# Nanobody substitutions against a DUF982 domain-containing protein

The starting design was a nanobody set against a mostly helical surface of a DUF982 domain-containing protein.

Target sequence: MNTPWTKPVVISIGDPPVETAIETTQGAAWAMIEDWPVEDGTALDRALTVCAAVDAGKSKPEDARKAFVEAAKEAHILVRA

Starting design: QVQLQESGGGLVQAGGSLRLSCTTSGRTFSLYIHSWFRQAPGEEREFVGAISRSGKIAYYADSVKGRFTISRDNAKNTFYLQMNSLKTEDTAVYYCAARDSENRSGSLYDPDYWGQGTQVTVSS

Here is the predicted structure of the unmutated complex.
């Protein structure tokens, strides 16, 4: 289920970096697999796991948002949450 | 033009393992993200997992996490799905798929290229 989060998460990603608003669990998963600036990390691994659980209906979309914010902090790309 | 061809499907007992391969040909340097999907009879096509271009980041559906592993060998233009601890509910036609690097619009469920599929049957 790809329900928009109540509040977007803005990250700085790409080459050159561009501020990008992430609004959904699937958008977060896409950003982490396509353009993520680090190749591993505990918060990254957790965010991917929670996104999959949300897609399966086992967790709430806001749980993926929280995990994604932590992954963005770990990667040093969080602009605002 | 890009072509994807799956191989390695077959019959396997529950609890067993099977490794699928997806060989790509043509303009393969344009491929960005590879993914695996599956479809059981009467069901919608289901996302199984995807792997980044570098091969370092993989994303799995909850139902297969911990049992399935995606990897790639860029030198051979080949992608793999290692399936362990197989269950009868894993029975499906498995498809490899890929996104073109020029198509940056973002849905994991709408890749640009598809293989023809390979049957995996898990018996008890």
């Amino acid at each position: 289920m790809n329900t928009p989060w109540t509040k977007p998460v803005v990250i700085s990603i790409g080459d050159p970096p561009v501020e990008t608003a992430i609004e959904t669990t699937q958008g977060a998963a896409w950003a982490m697999i396509e353009d993520w600036p680090v190749e591993d990390g505990t918060a990254l691994d957790r965010a991917l796991t929670v996104c999959a659980a949300v897609d399966a209906g086992k967790s709430k979309p806001e749980d993926a948002r929280k995990a994604f914010v932590e992954a963005a902090k770990e990667a040093h790309i969080l602009v605002r949450a | 033009q890009v072509q994807l061809q799956e191989s390695g499907g077959g019959l396997v007992q529950a609890g067993g393992s099977l490794r699928l391969s997806c060989t790509t040909s043509g303009r393969t340097f344009s491929l960005y993200i590879h993914s695996w999907f599956r479809q059981a009879p009467g069901e919608e096509r289901e996302f199984v997992g995807a792997i980044s271009r570098s091969g370092k980041i993989a994303y799995y559906a909850d139902s297969v996490k911990g049992r399935f592993t995606i990897s790639r060998d860029n030198a051979k233009n080949t992608f793999y799905l290692q399936m362990n601890s197989l269950k009868t509910e894993d029975t499906a036609v498995y498809y490899c798929a890929a996104r073109d690097s020029e198509n940056r619009s973002g849905s994991l469920y709408d890749p640009d290229y598809w293989g023809q599929g390979t049957q995996v049957t898990v018996s008890s």

All structures and outcomes here were model predictions, untested by experiment. Residues were numbered sequentially along each chain, not by an antibody scheme.

CDR1 lay against target Trp30, Glu34 and Asp35, while CDR3 reached target Gln26, Trp30 and Glu34. In CDR2, binder Ile57 and Tyr59 covered a largely nonpolar patch including target Ala29, Ile33, Leu44 and Leu48. Framework Asp62 formed a salt bridge with target Lys58.

## CDR contacts around the Trp30 helix of the target

Trial 1 combined K56G and Y109F, where the lysine had rested on target Glu39 and the tyrosine on target Gln26. The pair probably impaired binding. Gly56 only grazed Glu39, and the pose shifted: Phe109 met target Asp55 and took over target Ala29, Cys51 and Ala52 from binder Tyr59. That displacement may have been costly, though neither substitution was isolated.

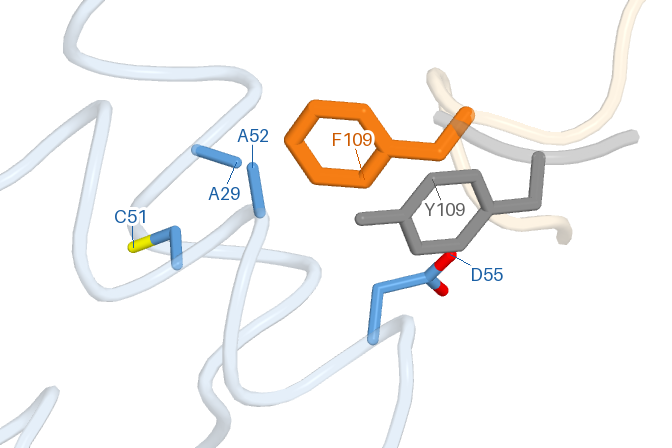
Y109F near target Ala29, Cys51, Ala52 and Asp55, with the old binder laid onto the new pose (old side chain gray, new orange, target blue). Throughout, dashed lines are the polar contacts of just the one model drawn; the text counts only contacts that most of the models share.

Trial 2 made S107N at a CDR3 serine that brushed target Trp30. It improved predicted binding and entered the working design. The asparagine touched Trp30 just as lightly, so the contacts did not explain the gain.

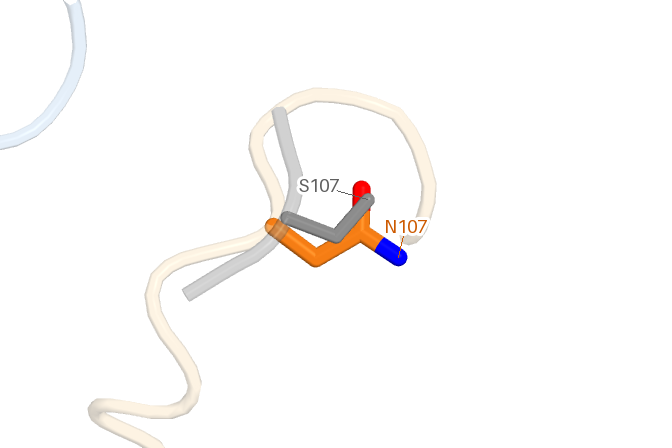
S107N, with no target residue near enough to draw.

Trial 3 tested S52D, replacing a CDR2 serine beside target Ile33. This binder was predicted to underperform the working design. Aspartate kept the contact, but binder Ile33 lost target Trp30. A charge probably suited this nonpolar neighbor poorly.

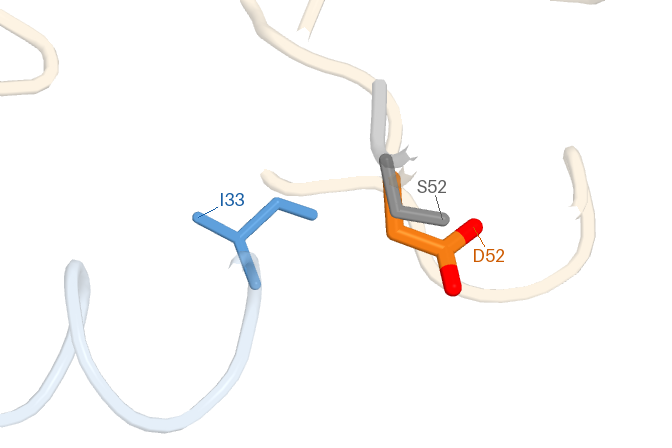
S52D beside target Ile33.

Trial 4 introduced I33P in CDR1, where isoleucine had leaned on target Trp30 and Glu34. It probably impaired binding. Proline touched target Ile33 instead, suggesting that its compact ring could not cover the same surface.

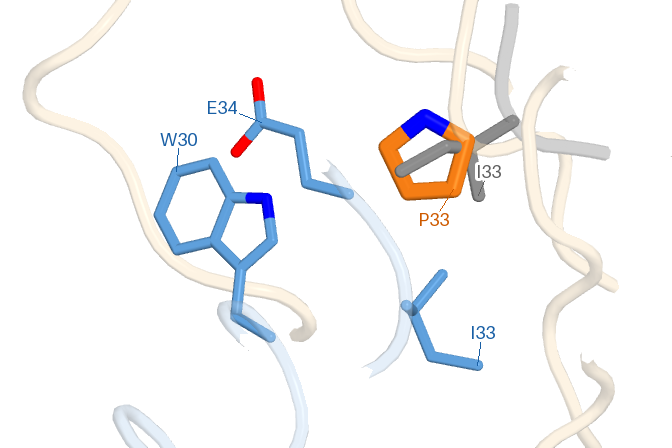
I33P with target Trp30, Ile33 and Glu34.

Trial 5 paired G106F and Y109V in CDR3. The glycine had skimmed target Trp30, and the tyrosine had met target Gln26. Together they greatly weakened predicted binding. Phe106 reached Trp30 and Val109 kept Gln26, but binder Ile33 lost Trp30. Crowding at 106 or the missing ring at 109 could have been responsible.

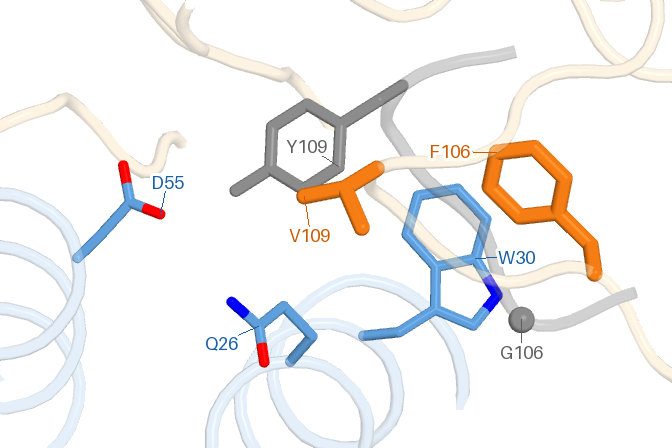
G106F and Y109V with target Gln26, Trp30 and Asp55.

## The target's acidic residues and Trp30

Trial 6 made K56R at the CDR2 lysine lying against target Glu39. In the model, this binder fell behind the working design. Arginine kept the contact and added a salt bridge to Glu39, leaving the loss unexplained.

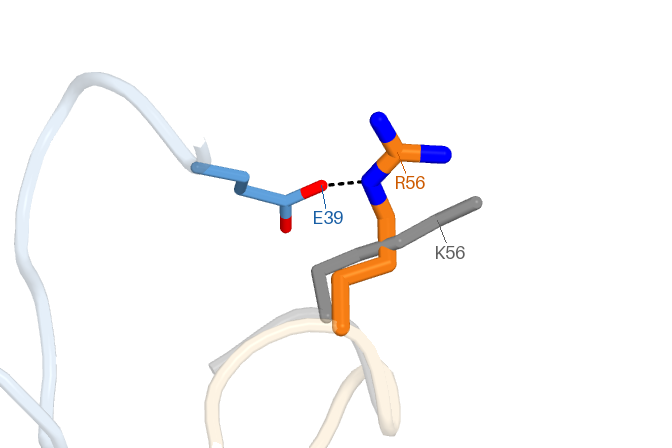
K56R beside target Glu39.

Trial 7 combined R104K and Y109L. The arginine had both pressed against and salt-bridged target Glu34, while the tyrosine had touched target Gln26. The pair probably impaired binding severely. Lys104 retained only the salt bridge, and Leu109 still met Gln26. Losing either flat group, guanidinium or phenol, may have loosened the fit.

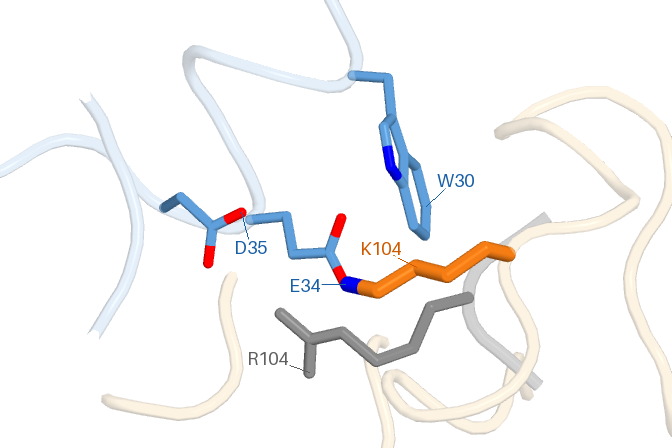
R104K with target Trp30, Glu34 and Asp35.

Trial 8 tested Y32G, removing a CDR1 tyrosine that contacted target Trp30 and hydrogen-bonded to target Glu34. It had little effect on predicted binding and was not kept. Glycine made no lasting contact, and binder Ile33 and Arg99 left Trp30. Binder Ile33 and Tyr59 gained target Ile33, perhaps compensating.

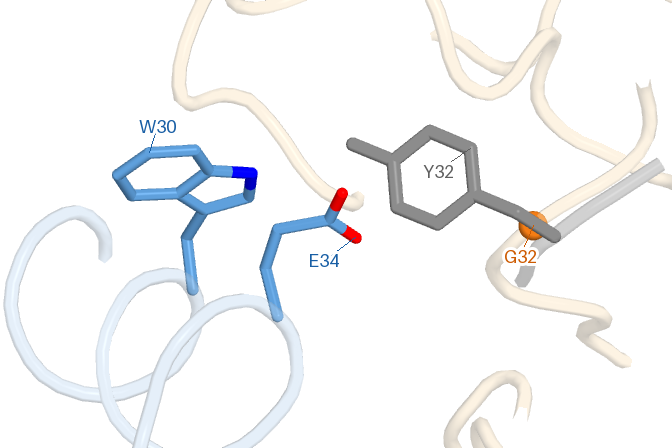
Y32G with target Trp30 and Glu34.

Trial 9 paired R99I and N103S in CDR3. The arginine had lain against target Trp30, whereas the asparagine had no stable contact. This binder was predicted to outbind the working design, and both substitutions were kept. Ile99 stayed on Trp30, Ser103 remained free of the target, and binder Lys56 gained a salt bridge to target Glu39. A nonpolar side chain plausibly suited the indole ring, although the two effects were not separated.

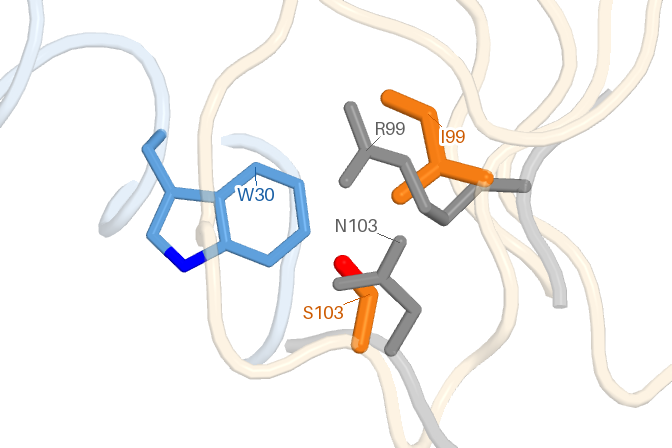
R99I and N103S with target Trp30.

## Target Asp55 and the surface around target Ile33

Trial 10 made Y109L alone. By then, the tyrosine both touched target Gln26 and hydrogen-bonded to target Asp55. The substitution probably impaired binding greatly. Leucine reached Asp55 without a hydrogen bond, and binder Tyr59 lost its bond to the backbone of target Ala52. Tyrosine's reach and hydroxyl likely helped seat this region.

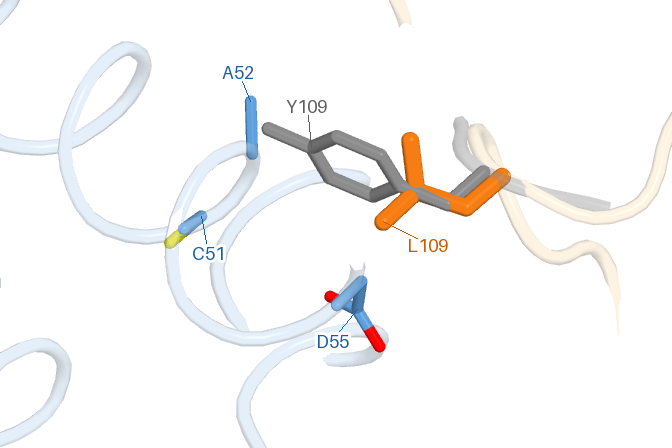
Y109L near target Cys51, Ala52 and Asp55, with the old binder laid onto the new pose.

Trial 11 combined S52L and I57Y in CDR2. The serine had grazed target Ile33, and the isoleucine had nestled among target Ile33, Glu39 and Leu44. The pair sharply weakened predicted binding. The binder could not be placed reliably, so overcrowding by two larger side chains remained a guess.

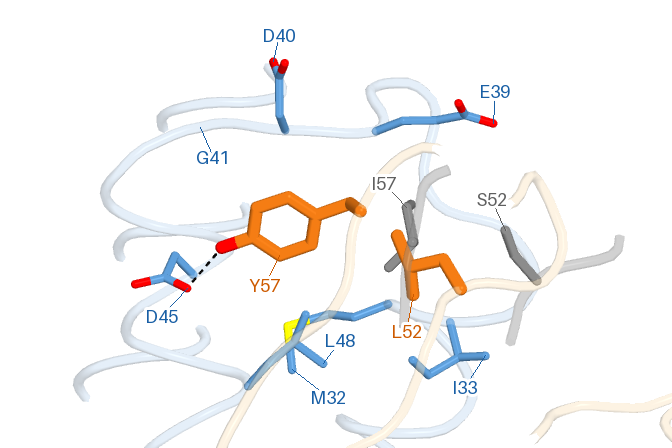
S52L and I57Y with target residues including Met32, Ile33, Glu39 and Leu48.

Trial 12 paired I33V and N107E. The isoleucine had contacted target Trp30, Ile33 and Glu34, while the asparagine had brushed target Gln26 and Trp30. This binder roughly matched the working design in the model and was set aside. Valine held all three contacts, apparently an adequate branched substitute, and Glu107 made no steady contact.

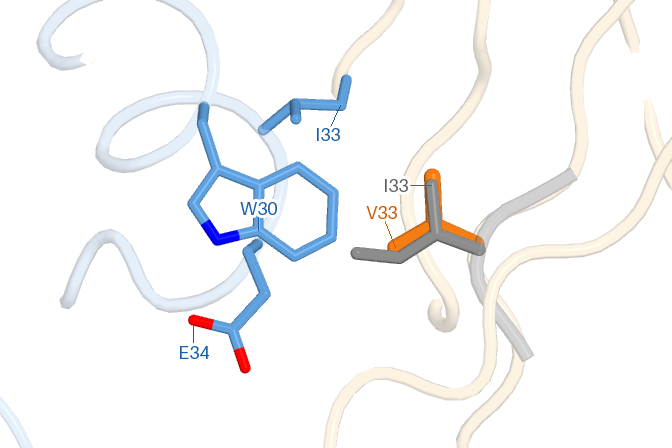
I33V with target Trp30, Ile33 and Glu34.

## The CDR2 edge and the CDR3 face

Trial 13 combined R53H and K56R. The arginine had hydrogen-bonded to the backbone of target Glu34, and the lysine had salt-bridged target Glu39. The pair probably impaired binding substantially. His53 bonded to Glu34, while Arg56 bonded to the backbone of target Trp36 and made no salt bridge. The pose shifted, and binder Tyr59 lost target Ala29 and Cys51, possibly outweighing the new bonds.

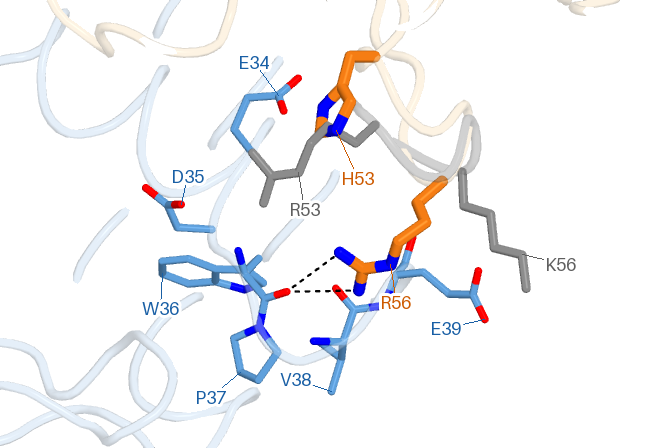
R53H and K56R with target Glu34 through Glu39.

Trial 14 paired K56R with G106E, changing the lysine bridged to target Glu39 and the glycine skimming target Trp30. Predicted binding was essentially unchanged, and neither was kept. Arg56 preserved the salt bridge and Glu106 settled against Trp30, apparently without net benefit.

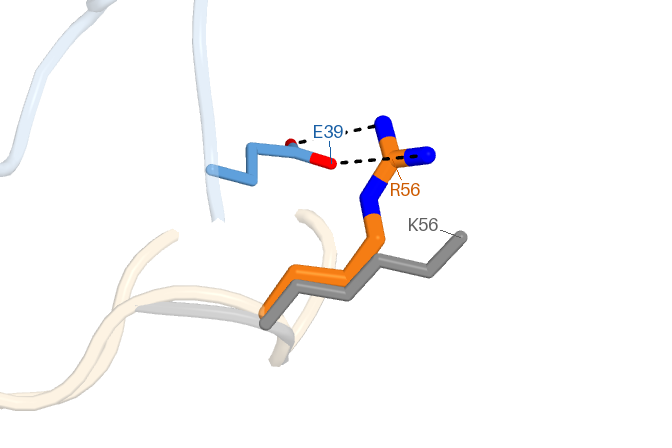
K56R with target Glu39.

Trial 15 tested L108E at a CDR3 leucine covering target Ala29 and Trp30. This binder was predicted to fall far below the working design. Glutamate kept only Trp30, and binder Tyr59 lost its bond to target Ala52. Burying a carboxylate on this nonpolar surface was probably costly.

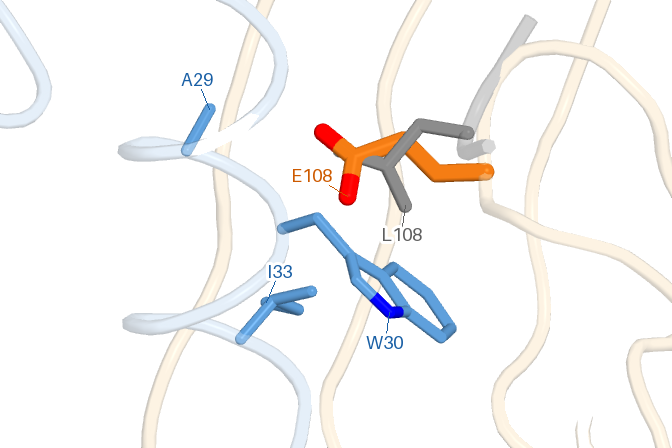
L108E with target Ala29, Trp30 and Ile33.

Trial 16 made N107S, returning to serine where asparagine had lightly touched target Gln26 and Trp30. It probably impaired binding greatly. Serine grazed target Gln26 and Asp55, and binder Tyr59 lost target Ala29 and Cys51. The direction agreed with trial 2. Since glutamate had been tolerated alongside I33V, a side chain longer than serine may have helped indirectly, through loop shape.

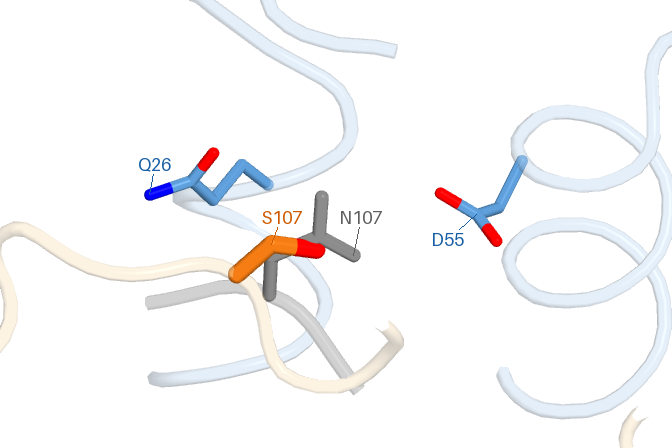
N107S near target Gln26 and Asp55, with the old binder laid onto the new pose.

Trial 17 combined H34S and K56R. The CDR1 histidine had no persistent target contact, while the lysine had paired with target Glu39. The substitutions had no clear effect on predicted binding and were dropped. Ser34 stayed off the target and Arg56 kept the salt bridge. Binder Tyr109 traded its hydrogen bond with target Asp55 for simple contact, suggesting that its value went beyond that bond.

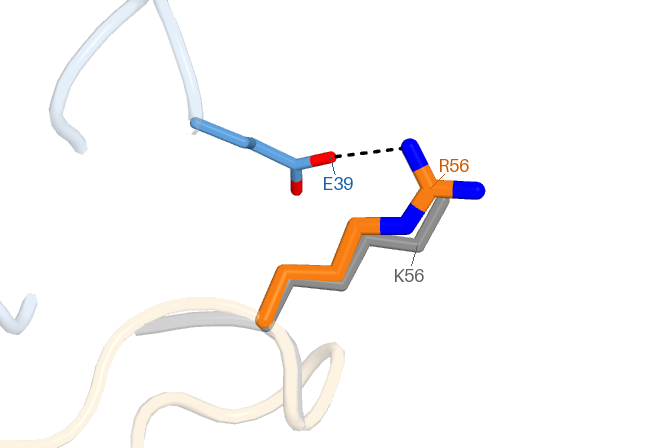
K56R next to target Glu39.

Trial 18 paired I51L and K56G in CDR2. The isoleucine had made no steady contact, and the lysine had salt-bridged target Glu39. This binder was predicted to outbind the working design and replaced it. Leu51 stayed off the target, Gly56 scarcely reached Glu39, and binder Asn107 closed onto target Trp30. The salt bridge appeared dispensable, and either substitution might have eased the loop's conformation.

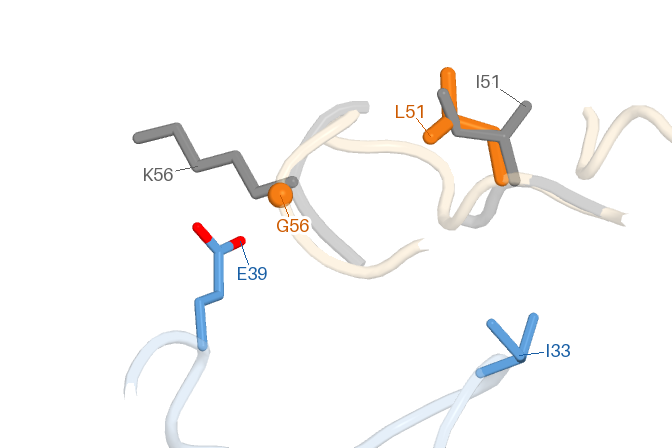
I51L and K56G with target Ile33 and Glu39.

Trial 19 combined R53K and Y109F. The arginine had bonded to the backbone of target Glu34 and salt-bridged target Asp35, while the tyrosine had engaged target Gln26 and Asp55. The pair probably impaired binding severely. Lys53 bonded to Glu34 through its own backbone and lacked the bridge. As in trial 1, the pose shifted and Phe109 moved onto target Ala29, Cys51, Ala52 and Asp55. Binder Ile57 also lost target Leu44. Without its hydroxyl, the ring may have preferred the nonpolar patch, though R53K could have contributed.

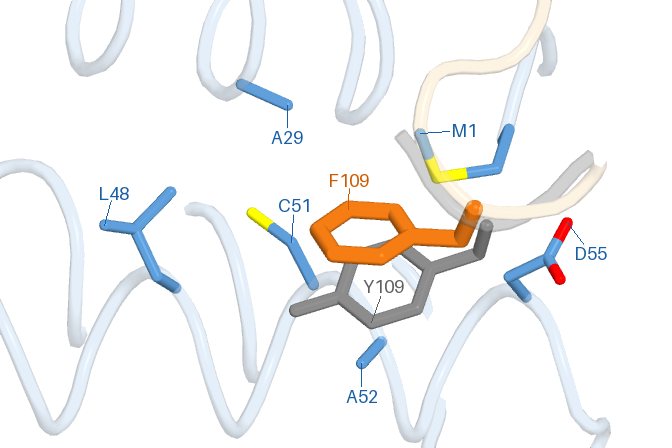
Y109F near target Ala29, Leu48, Cys51, Ala52 and Asp55, with the old binder laid onto the new pose.

## The whole interface

The best design came from trial 18 and carried I51L, K56G, R99I, N103S and S107N. It was predicted to bind far better than the start, with a confidently modelled interface.

Final design: QVQLQESGGGLVQAGGSLRLSCTTSGRTFSLYIHSWFRQAPGEEREFVGALSRSGGIAYYADSVKGRFTISRDNAKNTFYLQMNSLKTEDTAVYYCAAIDSESRSGNLYDPDYWGQGTQVTVSS

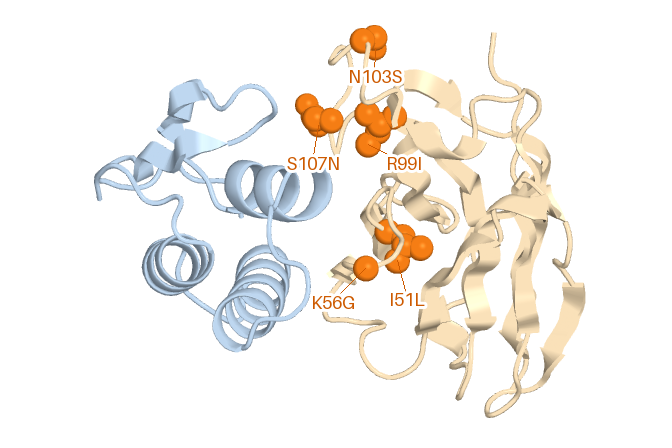
The final complex, with the target pale blue, the binder pale orange and side chains differing from the start as orange spheres.

The predictions favored nonpolar side chains around target Trp30: isoleucine or valine at binder position 33, leucine at 108, and isoleucine at 99, the last tested only with N103S. Nearby, they preferred asparagine to serine at 107. Binder Ile57 and Tyr59 covered the target's nonpolar patch, and every variant lacking Tyr109 fared worse. Around this core, binder Arg53, Ser54, Arg104 and Asp62 met target Asp35, Glu39, Glu34 and Lys58, respectively, although Ser54, Tyr59 and Asp62 were never varied.

Binder position 56 needed no positive charge when paired with Leu51, and arginine there never gave a gain. The predictions disfavored acidic side chains at 52 and 108, proline at 33, enlarging 52 and 57 together, and changes that drew binder Tyr59 away from target Ala29.